User: What surface does this minibinder cover on its target, maleylpyruvate isomerase?

Target sequence: MVARHDQTTDPVLLDGLLQARRGTAFFARKLNELADADLDGASLLPGWTRRHVVSHVGYNARAIARLVEWAATGVETPMYPSVEVRNHEIDFGATLSPIALRNLFDHSAVHLNVEWRDLPADNWHHKVKTVQGRTVPAEETVWMRTREVWVHAVDLDNGASFTDIPAPVLARLLKDITGAWHTRGTDKDLVVEVTGQPSAMVFGDTAATSPTVVSGTLPAITQWATGRGTHGTTATRDGEPVTPARSAPKWI

Starting design: MSKMSKEERDKNRSFYLALFLFLLQFYKDEELQKEIRRLINQLENEEIREKFKKQFEEIMKQD

Predicted complex (target, then binder):
């Protein structure tokens, strides 16, 4: 029988694929629990209904699959032609009938996983370009999707929270966000401290003499870092509470 | 949250069961298997339930 296994044997990549697939199943579960009529309701993202979230997650899978195809063939197939097209796709998908929208998610998820399965082991190292213009190996597509499915499952507003997201996913996400702040210089006088970890997890402007320190558990601080609220975080400066609570710098 | 009809619930469950069974082919993850069994048991239409049970059993025979 032709194996249904991924062609890669790299245990790190296989673990990443497992996390992406578990996140796909988790998103699907939260979506499955919603009635068709519930899709018209607000998501946790300002200005987006649940339809918008499902539309974005579906078209994101198609966009990422184009990067995997690029790695497979060497023919450049960008995620989106433009930001304008990406936004139009999201809005268009939000107008689909409920069954068409659910099919968009389902079929795009299957398509992406087929492209990953069939990608030869050596092609995983081939360079592709993200919508932000970063040149990355095809391996990065697995992380890009993992982030999408786990975080947007929370955005559906059906009881999922950041505590449902696996700790390695939260840790990588937080590291990426704080790294982006550092690159942009938006972390000046800001320190982020994750509590309750077996080893220290501190990010930001650690050399600052009088930083604002934002603290919380890994799920709470990661939620804050994504701009999804301040619940479960505390902020201090020079040992005194900061009131009102500081919003996270933009991730983008 | 709005209430779904019995037919609507099984239709939604069927979409996700098809996806979960596809994903199971990549690995015999215990959490995914548990979720598949949970969804199959939640199917209210017996004919649909037996269809998915058969598919699940076929995939599990693939060693």

Expert: It covers a mostly helical face, where small hydrophobic side chains lie among arginines and asparagines. The 63-residue binder meets it mainly through its first helix. All structures and binding effects here come from computation rather than measurement.

User: Each candidate is compared with the working design, the best so far. What does D to E at position 29 do?

Expert: Binder D29, in a loop, forms a salt bridge with target R22. The change is a predicted gain and is carried forward. Glutamate keeps the bridge and also rests against R22, probably helped by its extra methylene.

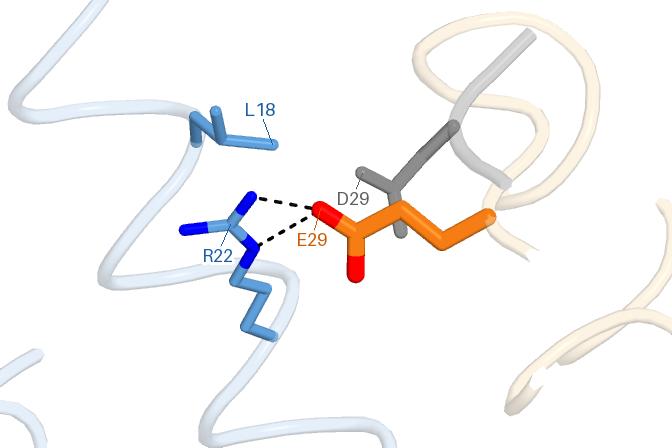
D to E at position 29 near target L18 and R22, with the old side chain gray, the new one orange and target residues blue. Here and below, any dashes link polar atoms that lie close in one sampled model; the text counts only contacts that most of the models share.

User: And L to W at position 23?

Expert: L23, in the binder's first helix, lies against target R21 and A25. The candidate falls far behind in the prediction. No reliable pose emerges, suggesting that this site needs something closer to leucine's size and shape.

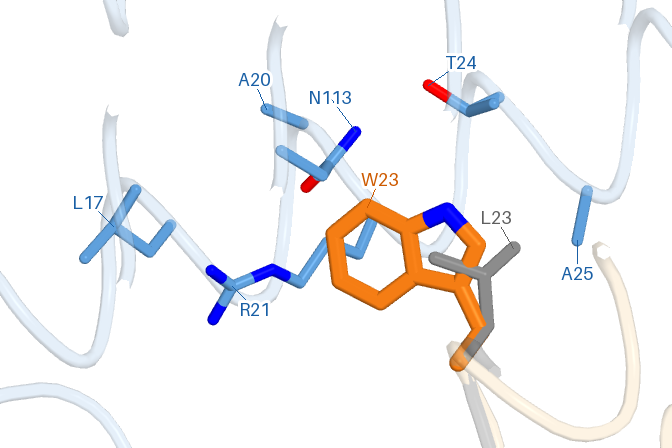
L to W at position 23, overlaid on the earlier pose, with target R21, T24 and A25.

User: What about L to F at position 19?

Expert: Binder L19, one helical turn earlier, touches target T24, F105 and V110. Phenylalanine brings a large predicted loss. The binder's placement becomes uncertain, perhaps because a flat ring fits poorly between the target's helices.

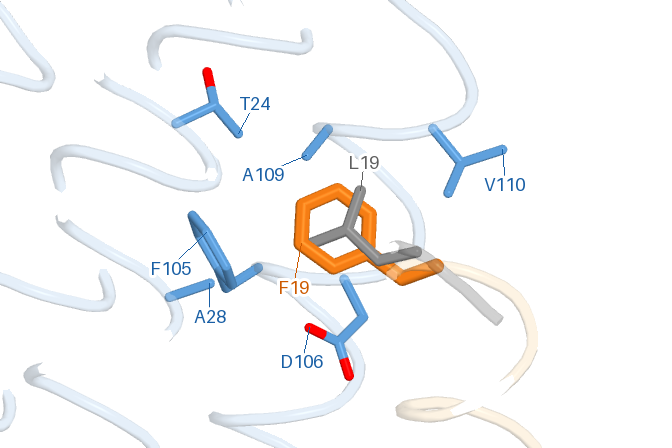
L to F at position 19, with target T24, F105 and V110.

User: How does F to W at position 20 fare?

Expert: The binder's F20 covers target A25 and A28 from the first helix. This candidate underperforms badly in silico. Tryptophan touches A25 and hydrogen-bonds to its backbone but leaves A28, while binder L19 loses target T24. Disturbed packing may outweigh both that bond and a salt bridge gained between binder E35 and target R29.

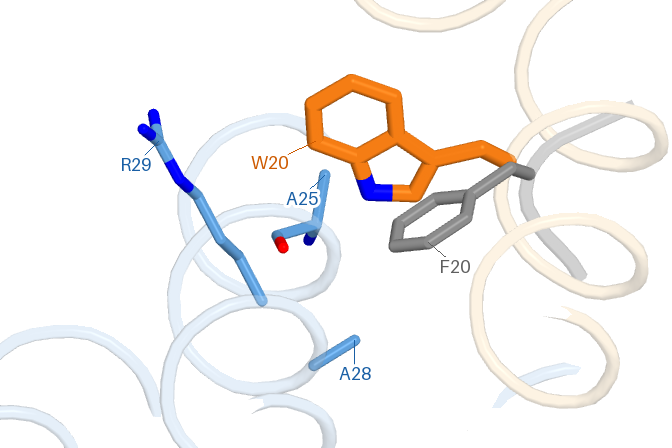
F to W at position 20, with target A25, A28 and R29.

User: And L to Q at position 23?

Expert: Leucine offers target R21 and A25 a nonpolar surface. With glutamine, the design is predicted to bind much more weakly. It has no dependable pose, plausibly because burying an amide without hydrogen-bond partners is costly.

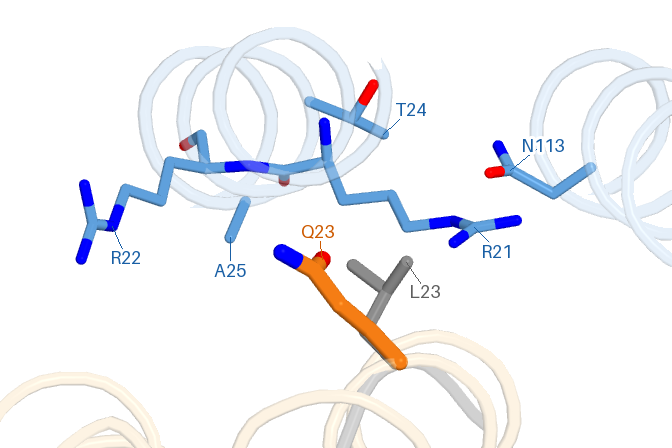
L to Q at position 23, overlaid on the earlier pose, with target R21 and A25.

User: What happens with F to Y at position 26?

Expert: Binder F26, ending the first helix, contacts target H5, D6, R21 and R117. The change is predicted to be strongly deleterious. Tyrosine keeps only R21 of these and picks up target R4, so the hydroxyl may push the ring out of place.

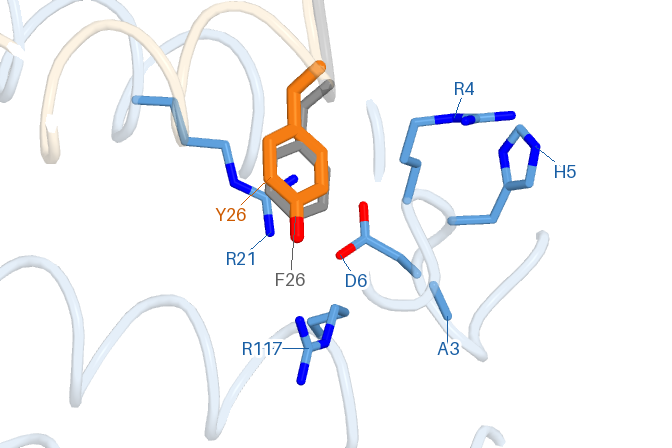
F to Y at position 26, with target R4, D6, R21 and R117.

User: And Q to V at position 25?

Expert: Q25, on the binder's first helix, only grazes target A3 and R4. Valine comes out far behind in the prediction, with no trustworthy pose. Such light contacts don't explain this, though valine's low helix propensity might contribute.

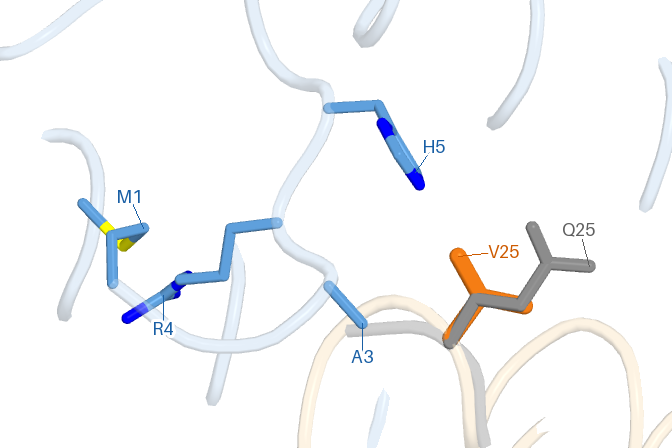
Q to V at position 25, with target A3 and R4.

User: What of L to Y at position 23?

Expert: This replaces the leucine beside target R21 and A25. The predicted loss is large, and the binding geometry is unresolved. Together with tryptophan and glutamine, tyrosine suggests that the site favors a side chain both compact and nonpolar.

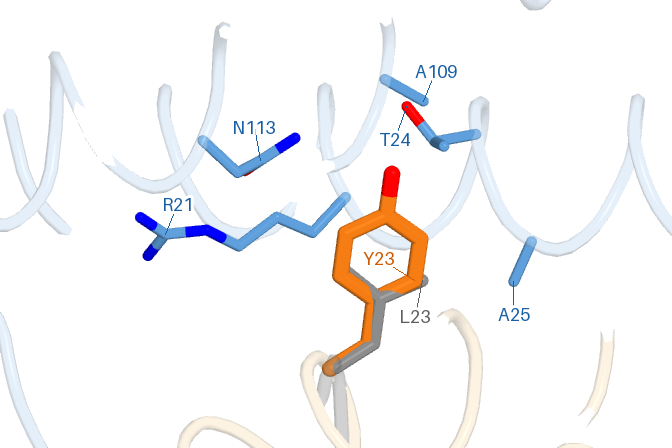
L to Y at position 23, overlaid on the earlier pose, with target R21, A25 and N113.

User: And Q to K at position 25?

Expert: The glutamine lies at the fringe, by target A3 and R4. Lysine underperforms severely in silico and leaves the pose in doubt. Repulsion from R4 is possible but cannot account for valine, so glutamine may matter in a way the contacts miss.

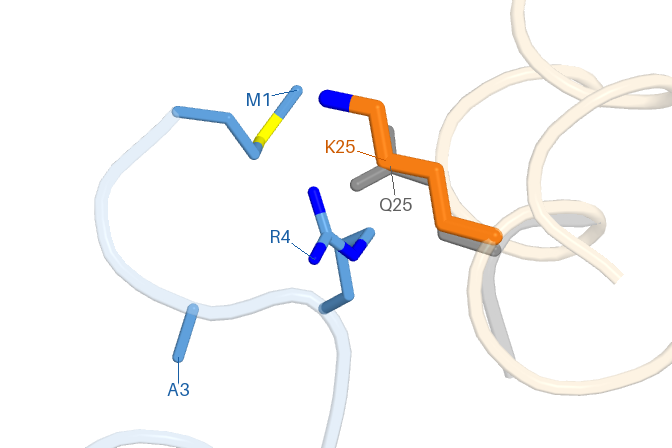
Q to K at position 25, overlaid on the earlier pose, with target A3 and R4.

User: How about F to K at position 26?

Expert: The ring's partners include target R21 and R117. Much weaker binding is predicted, with no clear placement. Lysine probably gives up aromatic packing while bringing positive charge near those arginines.

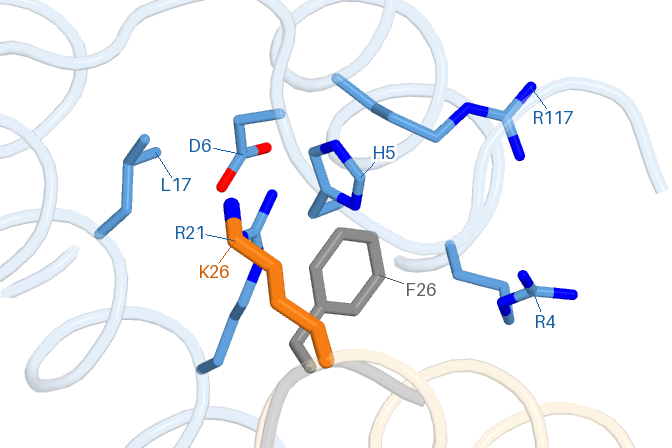
F to K at position 26, overlaid on the earlier pose, with target D6, R21 and R117.

User: And L to I at position 19?

Expert: The leucine sits among target T24, F105 and V110. Its isomer produces a large predicted loss, and the binder cannot be placed reliably. Since phenylalanine fares similarly, shape appears to matter here beyond hydrophobicity.

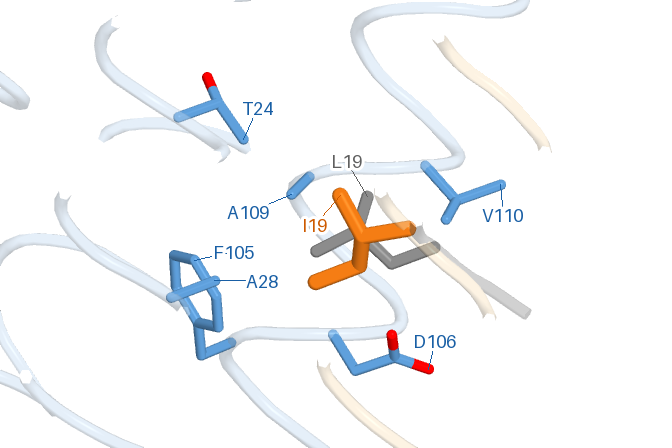
L to I at position 19, with target T24, F105 and V110.

User: What does F to W at position 22 do?

Expert: Binder F22, in the first helix, leans on target N113 and V114. Tryptophan is predicted to be highly deleterious. No convincing pose results, possibly because the larger ring lacks room against the target helix.

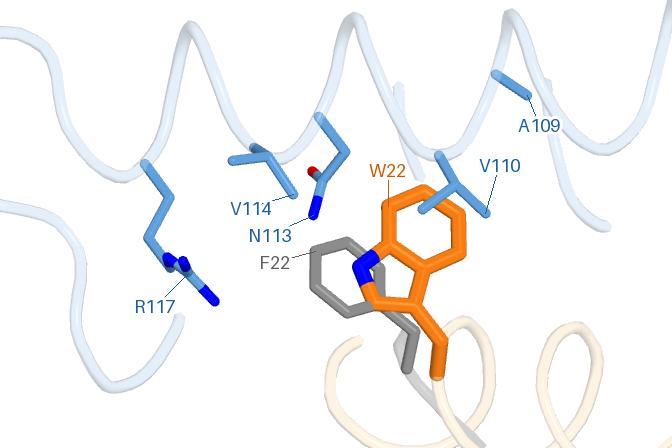
F to W at position 22, with target V110, N113 and V114.

User: And K to R at position 11?

Expert: K11, early in the binder's first helix, touches target I99. The candidate outperforms the working design in silico and replaces it. Arginine holds no consistent target contact here, and binder Y16 loses its hydrogen bond to target R102, so the contacts leave the gain unexplained.

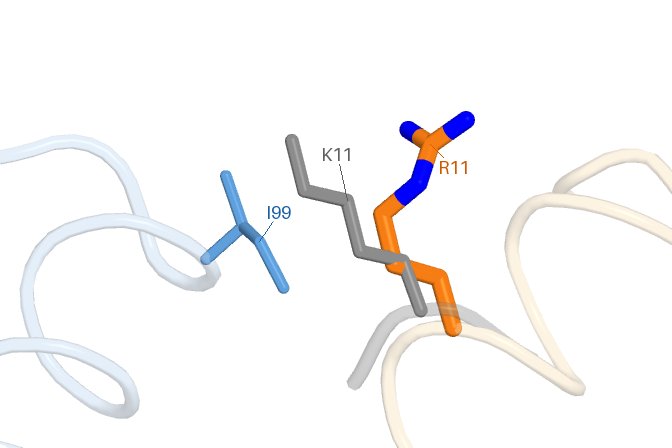
K to R at position 11, with target I99.

User: What about Y to Q at position 16?

Expert: Binder Y16, midway along that helix, now contacts target A28 and N32. The candidate is predicted to bind much more tightly and becomes the working design. Glutamine touches only N32. Removing the bulky ring may let the helix settle better, with an amide suiting this polar neighbor.

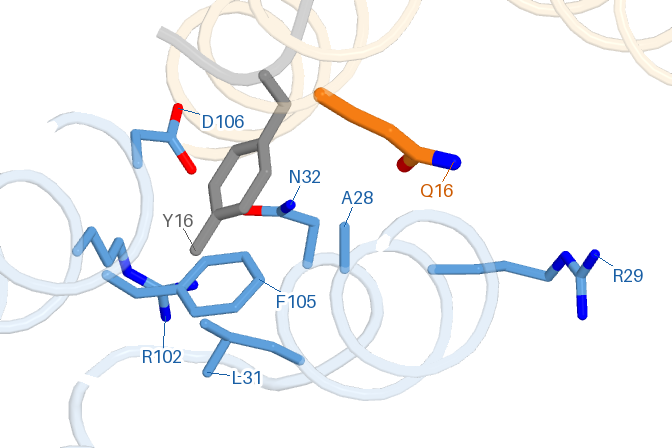
Y to Q at position 16, with target A28, N32 and R102.

User: And E to K at position 8?

Expert: Binder E8, near the helix's start, touches target A35 and hydrogen-bonds to the backbone of target D36, despite their like charges. Lysine comes out behind in the prediction. It finds no lasting partner, and binder M1 and S2 lose their hold on target D38. The backbone bond may be worth more than relief from repulsion.

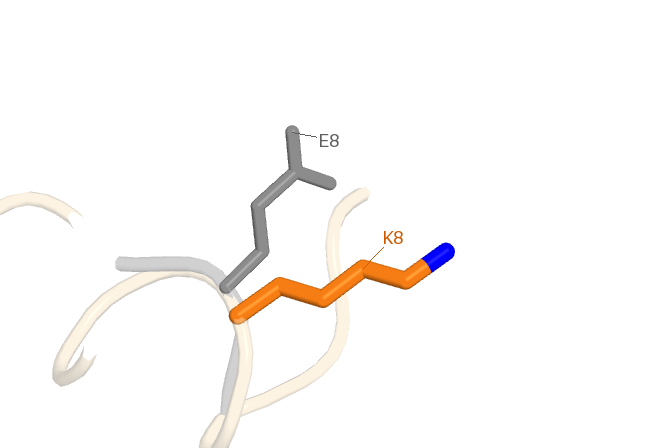
E to K at position 8, with the old binder overlaid on the new pose.

User: How does N to W at position 12 fare?

Expert: N12, on the binder's first helix, hydrogen-bonds to the backbone of target N32 and L34. The change gives a large predicted loss. Tryptophan lies against target I99 and R102 instead, and the binder's N-terminus loses target L34 and D38. The binder seems to shift, with new contacts elsewhere failing to compensate.

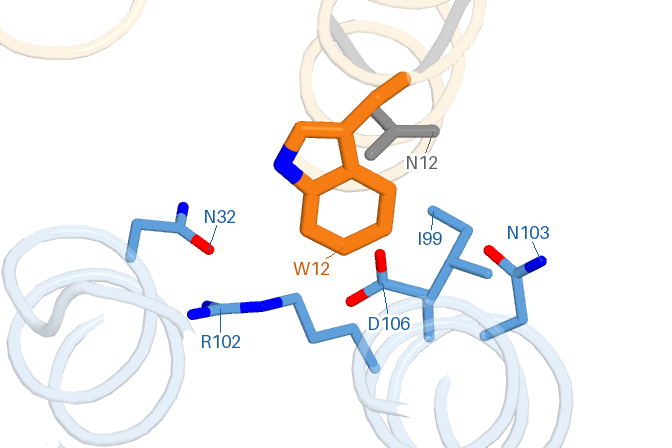
N to W at position 12, with the old binder overlaid on the new pose, near target N32, I99 and R102.

User: And Y to P at position 27?

Expert: Y27, in the binder's loop, touches target L18, R21 and R22 and hydrogen-bonds to the backbone of R21. Proline is predicted to be roughly neutral, and tyrosine stays. Proline merely brushes L18, suggesting that the ring's contacts add little overall.

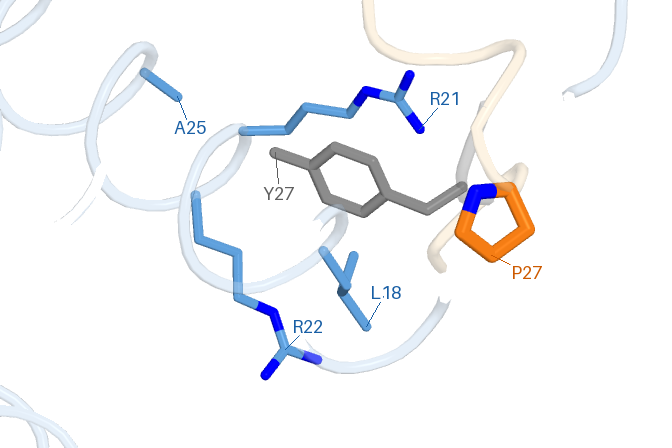
Y to P at position 27, with target L18, R21 and R22.

User: What about Y to V at position 27?

Expert: The same tyrosine spans target L18, R21 and R22. Valine comes out about level in the prediction and is not adopted. It still touches L18 and R21 without the hydrogen bond, again implying a tolerant position.

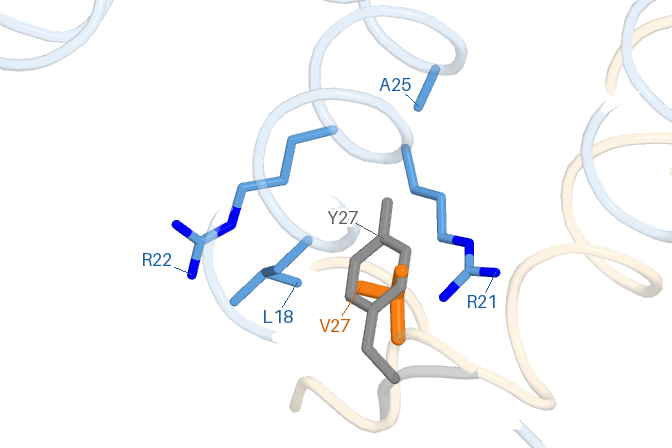
Y to V at position 27, with target L18, R21 and R22.

User: Which design is best overall, and what does this target want from a binder?

Expert: The best combines D to E at position 29, K to R at position 11 and Y to Q at position 16, and comes out far ahead of the start in the prediction.

Final design: MSKMSKEERDRNRSFQLALFLFLLQFYKEEELQKEIRRLINQLENEEIREKFKKQFEEIMKQD

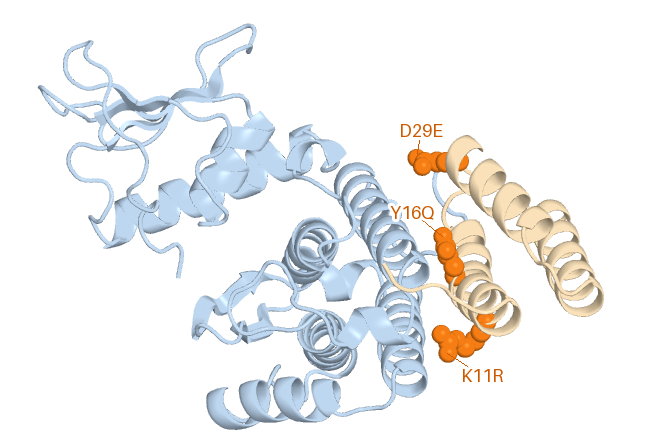
The final complex, target pale blue and binder pale orange, with side chains that differ from the start as orange spheres.

The predictions favor a closely fitted hydrophobic face on the binder's first helix: L19 against target F105, F20 against A25, F22 against V110 and V114, L23 against R21 and A25, and F26 against R21 and R117.

Around that face they favor polar side chains. The amides of binder N12 and Q16 meet target N32, binder E8 bonds to the backbone of target D36, and binder E29 and E35 pair with target R22 and R29. In the final model, binder R11 also forms a salt bridge with target D36.

On the binder, the predictions argue against larger rings at 20, 22 and 26, aromatics at 16, 19 and 23, isoleucine at 19, glutamine at 23, tryptophan at 12, valine at 25, and lysine at 8, 25 or 26. Position 27 appears to leave more freedom.